A nanobody against the HMA domain-containing protein of Sporocytophaga

A tryptophan, the only one in the target, sits in a beta strand of this HMA domain-containing protein from Sporocytophaga. The site around it takes in neighbouring strand, helix and loop residues, and the binder is a nanobody (VHH), numbered sequentially along its chain. All structures and binding outcomes here are computational predictions, not experimental measurements.

Target sequence: METLQFKTNIKCGACVEKAGKALDEASEIKEWNVDINSNDKILTVKGDNISQEVVQKTLDKAGYKIVS

Starting nanobody: QVQLQESGGGLVQAGGSLTLSCAVSGLKSDSYGGGWFRQAPGKEREFVAAISRSGDSTYYTDSVKGRFTISRDNAKNTVFLQMNSLKPEDTAVYYCAAIYGSGLRFWREEKYVHYWGQGTQVTVSS

Computed backbone of the complex, before any changes:
């Protein structure tokens, strides 16, 4: 079980709902959280065989991205 | 802004019951996991209970299993902690907490909790 963190553009509750549906569907991602109250909108993911590429592709499906 | 406001704390005799409530604003009711921590005087804040976004899954620290029940009412955007069979060692400030995400493993590490209430005092007299 790996834990990775990313800065994102997931800015609001509706954004989390949409991004969360895509995150829930990715088999590598077992659990996730997003701190939308912070400036960086940090997404934390837990799972097996997670990479930045997996997360980036997953967020792209929902119209969101890793920032910086 | 996100605000978590606890209520229901107070003084109660050992063996008694209290219900804590946490009114949540600034988060959509089905988009966050809810939880409770507590901090007794001179001790570290410890996890008590958590409930998933849907309410289908709950998790409790061992010392409260069978006595405490966490629940939620998503229509009111409120998380509850029913505390039964209270003991003097349950005396603490109880904090409502929220995580915007899925899963219950994040509750094992306080650093992943992004939203906290101000705390409500629960005092259990012997």
């Amino acid at each position: 079980m790996e834990t990775l963190q990313f800065k994102t553009n997931i800015k609001c509750g509706a954004c989390v709902e949409k991004a969360g549906k895509a995150l829930d569907e990715a088999s590598e991602i077992k659990e996730w959280n997003v701190d939308i109250n912070s400036n960086d909108k940090i997404l934390t993911v837990k799972g097996d065989n997670i990479s930045q590429e997996v997360v980036q592709k997953t967020l792209d499906k929902a119209g969101y991205k890793i920032v910086s | 802004q996100v605000q978590l406001q606890e209520s229901g704390g107070g003084l109660v005799q050992a063996g008694g019951s209290l219900t804590l409530s946490c009114a949540v604003s600034g988060l959509k009711s089905d988009s966050y996991g809810g939880g409770w921590f507590r901090q007794a005087p001179g001790k570290e804040r410890e996890f008590v209970a958590a409930i998933s976004r849907s309410g289908d899954s709950t998790y409790y620290t061992d010392s409260v299993k069978g006595r405490f029940t966490i629940s939620r009412d998503n229509a009111k955007n409120t998380v509850f902690l029913q505390m039964n069979s209270l003991k003097p060692e349950d005396t603490a400030v109880y904090y409502c907490a929220a995580i915007y995400g899925s899963g219950l493993r994040f509750w094992r590490e306080e650093k992943y909790v992004h939203y906290w209430g101000q705390g409500t005092q629960v005092t259990v007299s012997s």

The target's tryptophan, W32, is flanked by E31 and N33, with T44 and K46 on another strand. G13, A14, V16, E17 and D24 are helical, and D35, I36 and N37 form a loop. The starting nanobody, which is the running best until a variant beats it, covers this surface mainly with CDR3. Its K28 in CDR1 and R53 in CDR2 add salt bridges to the target's E17 and D24. Every mutation below is in the binder.

Round 1 makes G101H and S102F in CDR3, and the variant is less likely to bind, by the model. Before the change, G101 only grazes the target's W32 and N33, while S102 lies against W32 and hydrogen-bonds to it through both backbone and side chain. The variant has no reliable pose. Two new rings may crowd the strand, but their effects cannot be separated, and the starting design stays.

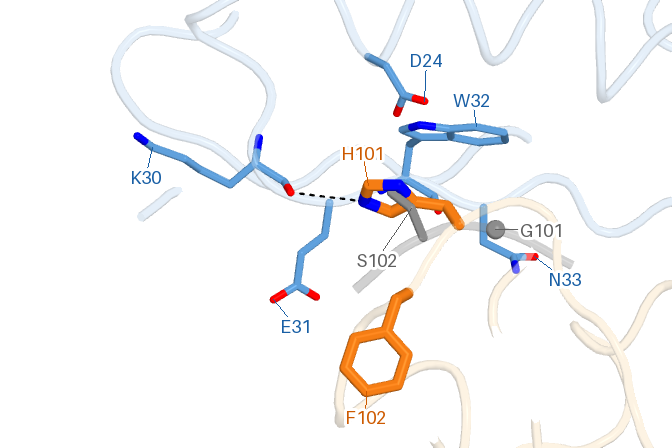
G101H and S102F near the target's E31, W32 and N33, with old side chains gray, new ones orange and target residues blue. Each close-up shows one of several predicted models, with close polar atoms joined by dashes; the discussion ignores those that don't recur across predictions.

Round 2 makes Y100L and S102L, and predicted affinity increases greatly. Y100 had packed on the target's G13, V16 and I36 and hydrogen-bonded to the backbones of G13 and V34, whereas L100 rests on V16 and E17. L102 gives up serine's extra hydrogen bond but keeps the backbone pairing and packing with W32. Leucine plausibly suits both places, offering a flexible nonpolar surface to a valine and an indole ring.

The pose also shifts. The binder's L27 now meets E17, K111 meets D35 and Y112 meets N33, while K28 loses its salt bridge and the backbones of L104 and R105 let go of E31. The gain may belong to this whole rearrangement, and both leucines enter the running best.

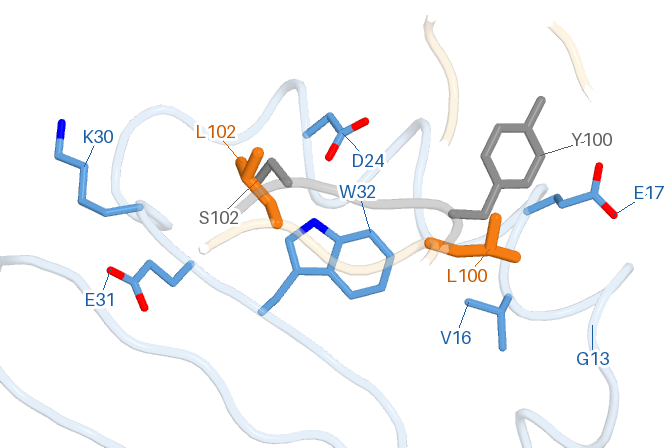
Y100L and S102L near the target's V16, E17 and W32, with the old binder laid onto the new pose.

With L100E, L102N and Y115Q in round 3, predicted affinity decreases sharply. The leucines had covered the target's V16, E17 and W32, and Y115, at the end of CDR3, had packed on G13 and hydrogen-bonded to E17. The model cannot place the variant with confidence. Polar groups replacing nonpolar and aromatic surface, including a glutamate brought near E17, are a likely cause. None is kept.

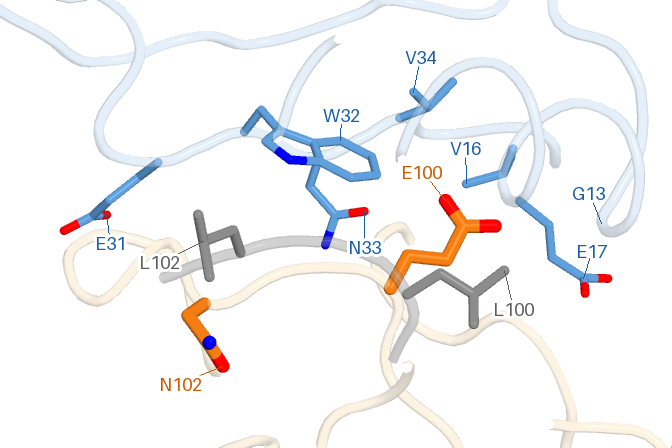
L100E and L102N by the target's V16, E17 and W32, overlaid on the earlier pose.

Round 4 brings L104S and R105S, which make the nanobody much more likely to bind, by the model. In the running best, neither of these CDR3 residues holds a steady contact. S104 now just brushes the target's E31, while S105 hydrogen-bonds to E31 and K46 and packs against K46. A small hydroxyl can both donate and accept hydrogen bonds, which suits an acid and a base lying close together. The contacts point to S105, although the serines are not tested separately. Both are carried forward.

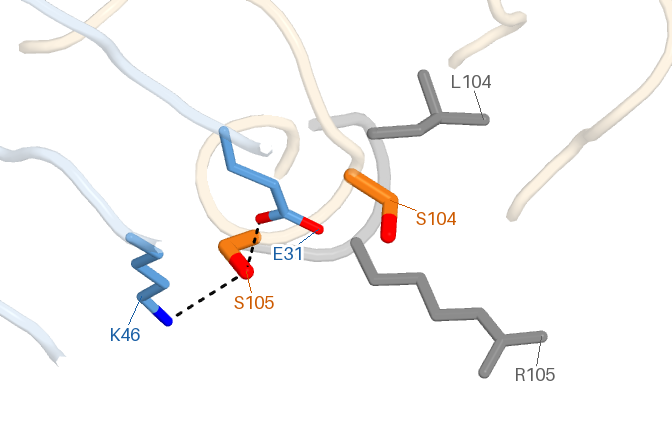
L104S and R105S beside the target's E31 and K46.

Y112F and H114R, in round 5, bring a large decrease in predicted affinity. The binder's Y112 had packed on N33 and D35. H114 had packed on V16 and I36 while hydrogen-bonding to N33 and the backbone of V34. No dependable pose remains. A long, charged arginine seems a poor substitute for a compact ring that serves nonpolar and polar neighbours at once, though the lost tyrosine hydroxyl may also matter. The running best is unchanged.

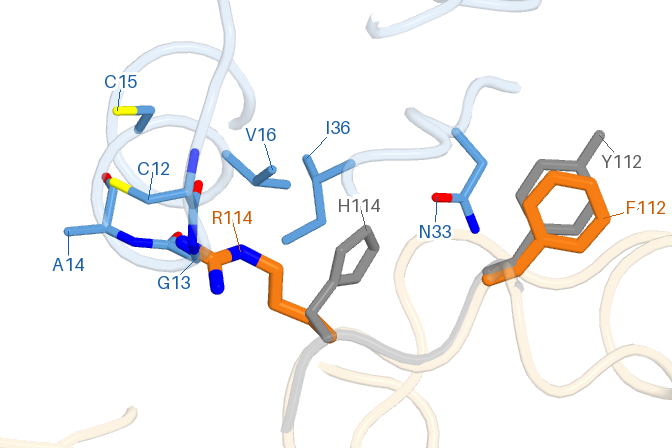
Y112F and H114R near the target's V16, N33 and I36, overlaid on the earlier pose.

Round 6 tries F106Y and K111V, and predicted affinity decreases. Like the phenylalanine before it, Y106 lies across the target's E31, W32, N33 and T44, and it also reaches K46. V111 packs on D35 as the lysine did. These contacts do not explain the decline, though removing a positive charge beside an aspartate could contribute. Both mutations are dropped.

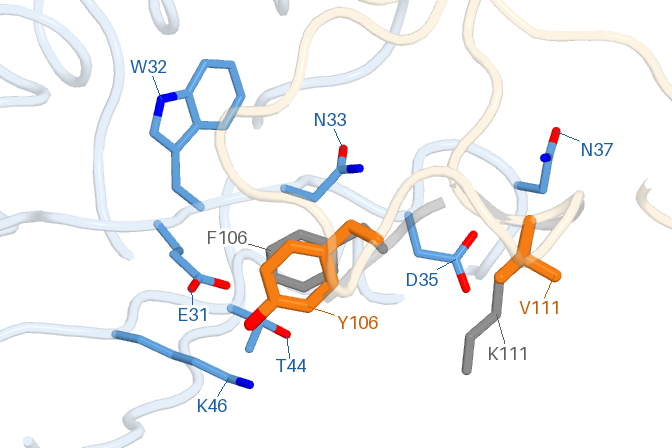
F106Y and K111V along the target's E31, W32, N33, D35, T44 and K46.

Round 7 combines L27E, S105M and V113D, leaving the design far less likely to bind, by the model. L27 in CDR1 had leaned on the target's E17, S105 had linked E31 and K46, and V113 had only skimmed N37. The variant's placement is uncertain. Methionine cannot replace serine's hydrogen bonds, and the new acids may be repelled by a site that already carries E17 and D35. All three are set aside.

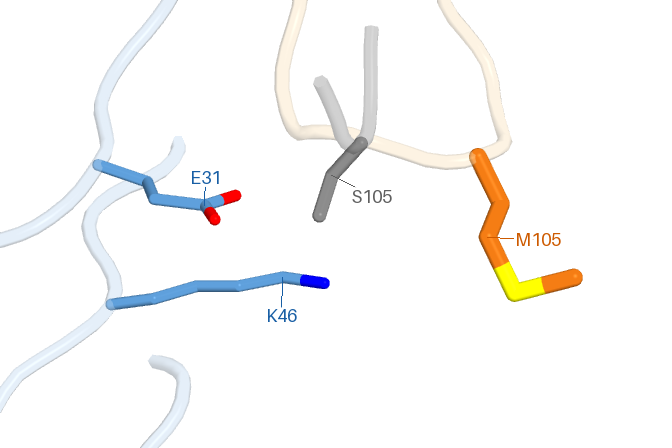
S105M by the target's E31 and K46, overlaid on the earlier pose.

After L27K and Y115R in round 8, predicted affinity decreases steeply. Both original residues had touched the target's E17, and Y115 had also packed on G13 and hydrogen-bonded to the backbone of A14. Positive charges might seem natural partners for a glutamate, yet no convincing pose forms. The helix probably rewards shape more than charge, since glycine leaves room for a flat ring to lie close. The running best stands.

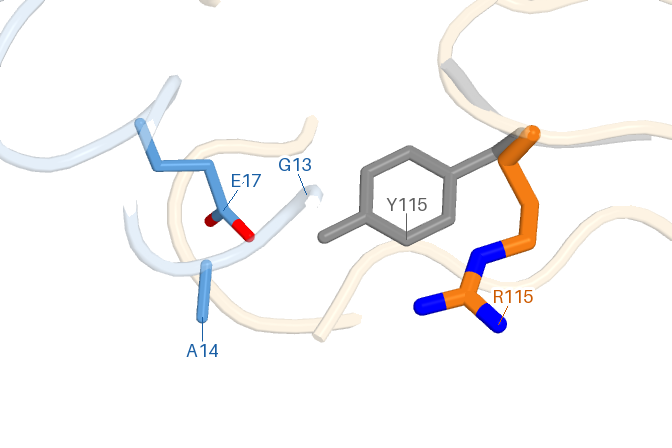
Y115R near the target's G13, A14 and E17, overlaid on the earlier pose.

Round 9 makes L102V, S104G and Y112M, and predicted affinity is essentially unchanged. V102 keeps leucine's backbone pairing and packing with the target's W32, and G104 loses only a faint touch on E31. M112 still packs on D35 and meets N33 through a backbone hydrogen bond. Elsewhere, G101 gains a backbone hydrogen bond to N33 and K111 a salt bridge to D35, while the hydrogen bonds from S105 to E31, H114 to N33 and Y115 to A14 disappear. The exchanges appear to cancel, and the variant is not adopted.

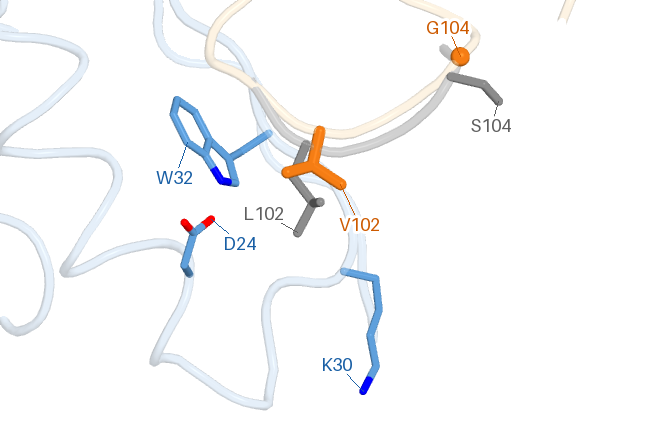
L102V and S104G with the target's D24, K30 and W32.

L100G and S105T follow in round 10, and the design becomes much less likely to bind, by the model. L100 had packed on the target's V16 and E17, and S105 had bonded to E31 and K46, but the variant has no trustworthy pose. Glycine removes the packing side chain and loosens the loop, while threonine keeps a hydroxyl but adds a methyl group that may not fit. Either could be responsible, and neither is retained.

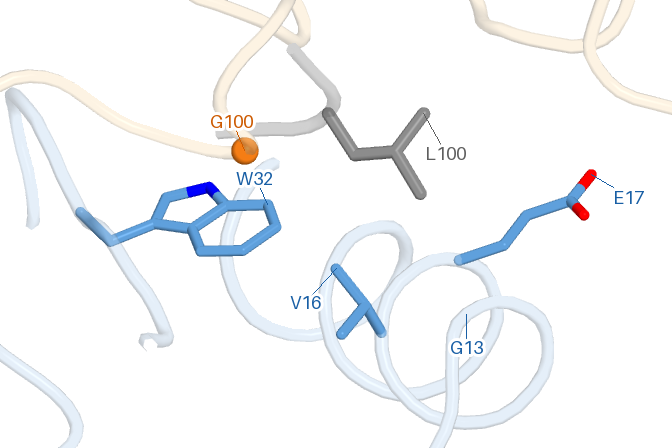
L100G near the target's G13, V16, E17 and W32.

In round 11, R53Y and L102V decrease predicted affinity by a wide margin. R53 in CDR2 had formed a salt bridge with the target's D24, and L102 had paired with W32. The model finds no secure placement afterwards. Because valine held the W32 contacts in round 9, suspicion falls mainly on tyrosine, which cannot answer the aspartate's charge. The running best keeps its arginine and leucine.

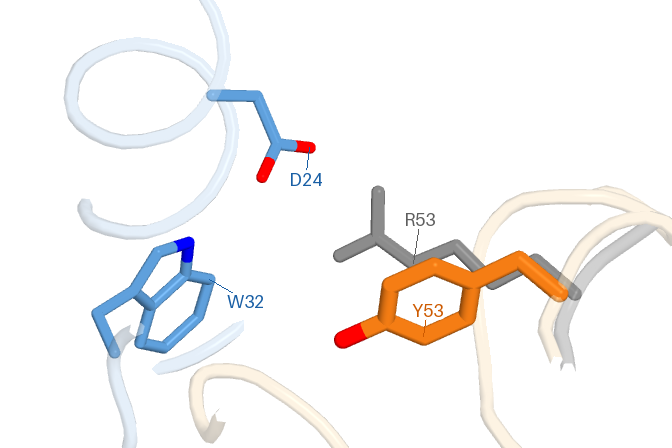
R53Y near the target's D24 and W32, overlaid on the earlier pose.

Round 12 pairs I99V with L100N, and the decrease in predicted affinity is large. I99 in CDR3 had hardly touched the target's N33, whereas L100 had covered V16 and E17. The resulting pose is unreliable. Trimming a marginal isoleucine looks mild, so the likelier cause is a polar amide facing V16, consistent with the earlier variants carrying glutamate or glycine at 100. Both mutations are discarded.

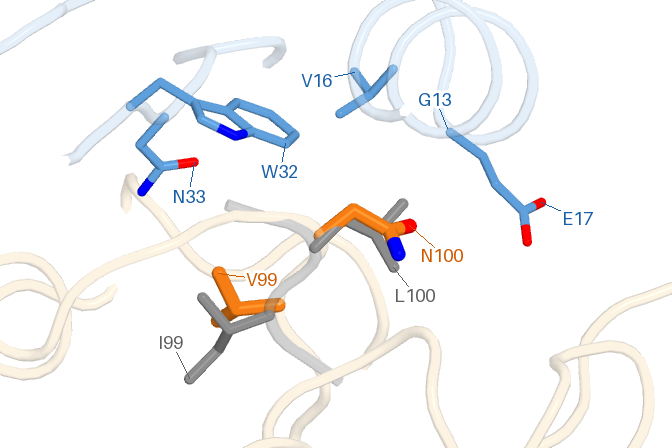
I99V and L100N near the target's V16, E17 and N33.

With L102F and S104N, round 13 gives a nanobody less likely to bind, by the model. F102 preserves the backbone pairing and packing with the target's W32, and N104 grazes E31 as serine did. The contacts offer no clear reason for the loss, though a rigid ring may fit the tryptophan less comfortably than leucine. The running best remains.

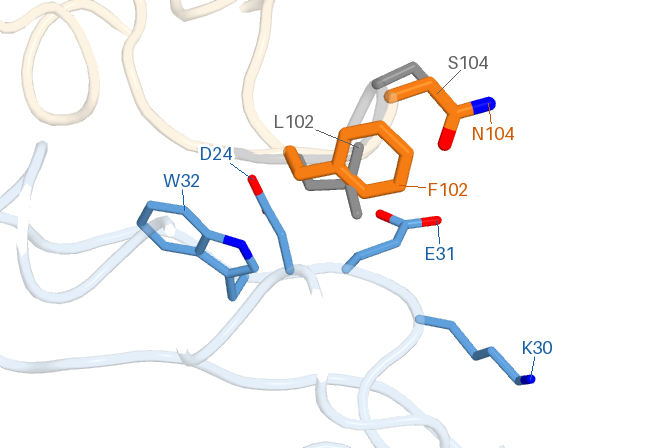
L102F and S104N beside the target's K30, E31 and W32.

Round 14 introduces L102T and S105R, and predicted affinity decreases. T102 keeps the backbone pairing and adds a hydrogen bond to the backbone of the target's W32, but no longer packs on it. R105 loses serine's bonds to E31 and K46 and puts a positive charge close to K46. Lost packing and repulsion probably outweigh the gains, which include a hydrogen bond from Y115 to the backbone of G13. Neither mutation goes forward.

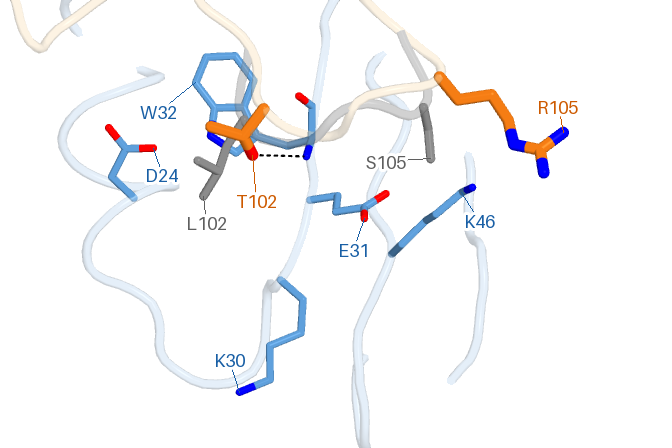
L102T and S105R with the target's E31, W32 and K46.

Round 15 makes L102V, S105Y and H114L, and the model rates the variant far less likely to bind. The contacts these positions had made, with the target's W32, with E31 and K46, and around N33, give way to an uncertain pose. Valine has been tolerated before, which points to the other two. Tyrosine is probably too bulky for serine's place, and leucine might pack on V16 and I36 but cannot supply histidine's hydrogen bonds. The running best holds.

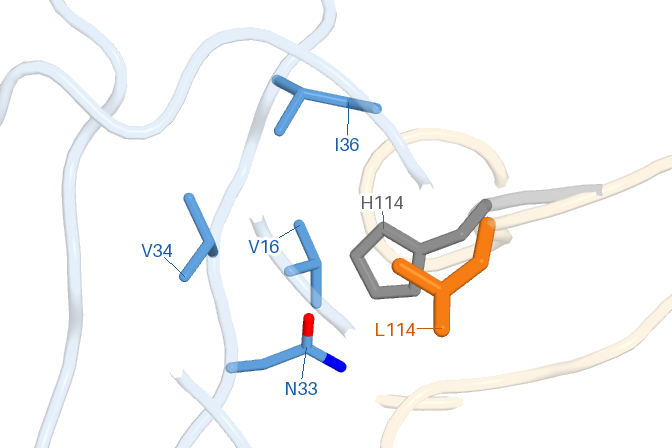
H114L among the target's V16, N33, V34 and I36, overlaid on the earlier pose.

For L102I and Y112L, in round 16, predicted affinity decreases. I102 meets the target's W32 as leucine did, and L112 keeps the packing on D35 but loses that on N33. The binder's K111 gains a salt bridge with D35, evidently not enough to compensate. Uncovering N33 is a plausible cost, though isoleucine's different branching may contribute. The pair is left behind.

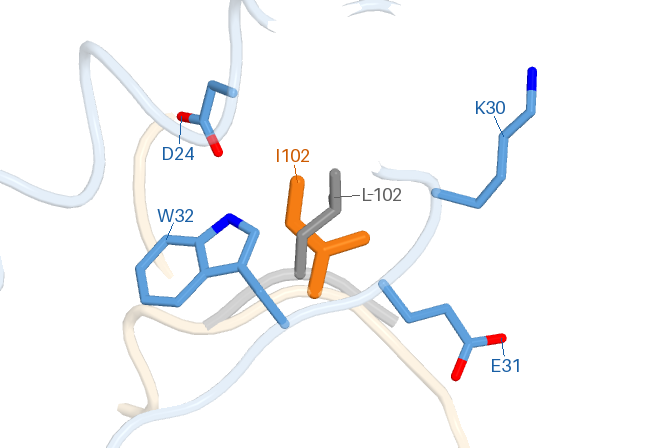
L102I near the target's K30, E31 and W32.

Round 17 makes S54N, I99N and R108T, and the design is more likely to bind, by the model. Position 54 in CDR2 and position 108 in CDR3 have no steady target contact before or after. N99, however, turns isoleucine's glancing touch into a hydrogen bond with the target's N33, as two amides readily can. That is the most visible explanation, although indirect effects of the other mutations cannot be excluded. All three join the running best.

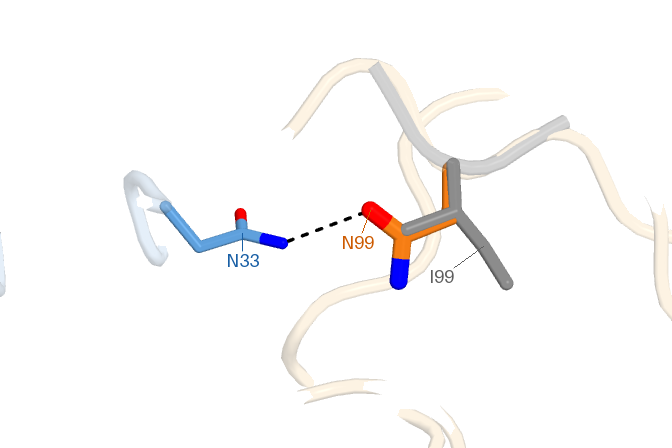
I99N beside the target's N33.

This design is the best overall. It carries S54N, I99N, Y100L, S102L, L104S, R105S and R108T, its modelled interface is confident, and its predicted affinity is far above that of the start.

Final nanobody: QVQLQESGGGLVQAGGSLTLSCAVSGLKSDSYGGGWFRQAPGKEREFVAAISRNGDSTYYTDSVKGRFTISRDNAKNTVFLQMNSLKPEDTAVYYCAANLGLGSSFWTEEKYVHYWGQGTQVTVSS

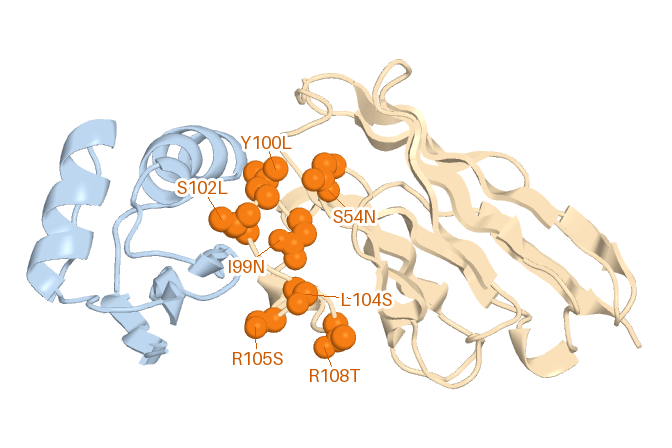
The final complex, with the target pale blue, the binder pale orange and side chains that differ from the start as orange spheres.

Against this target, the predictions favor a CDR3 that pairs its backbone with W32 and packs an aliphatic side chain on it from position 102, preferably leucine, with valine tolerated in one combination. They favor leucine at 100 against V16 and E17, a small serine at 105 between E31 and K46, and an asparagine at 99 facing N33. Around these, the best design keeps F106 across the strands, K111 and Y112 by D35, H114 for both packing and hydrogen bonding, L27 and Y115 on the helix, and R53 opposite D24.

Since mutations always came in groups, the warnings are inferences too. The predictions discourage polar residues or glycine at 100, anything larger than serine at 105, especially a positive charge near K46, and rings or polar side chains in place of leucine at 102. They also argue against replacing R53 or H114, and against trading the packing around E17 for charges of either sign.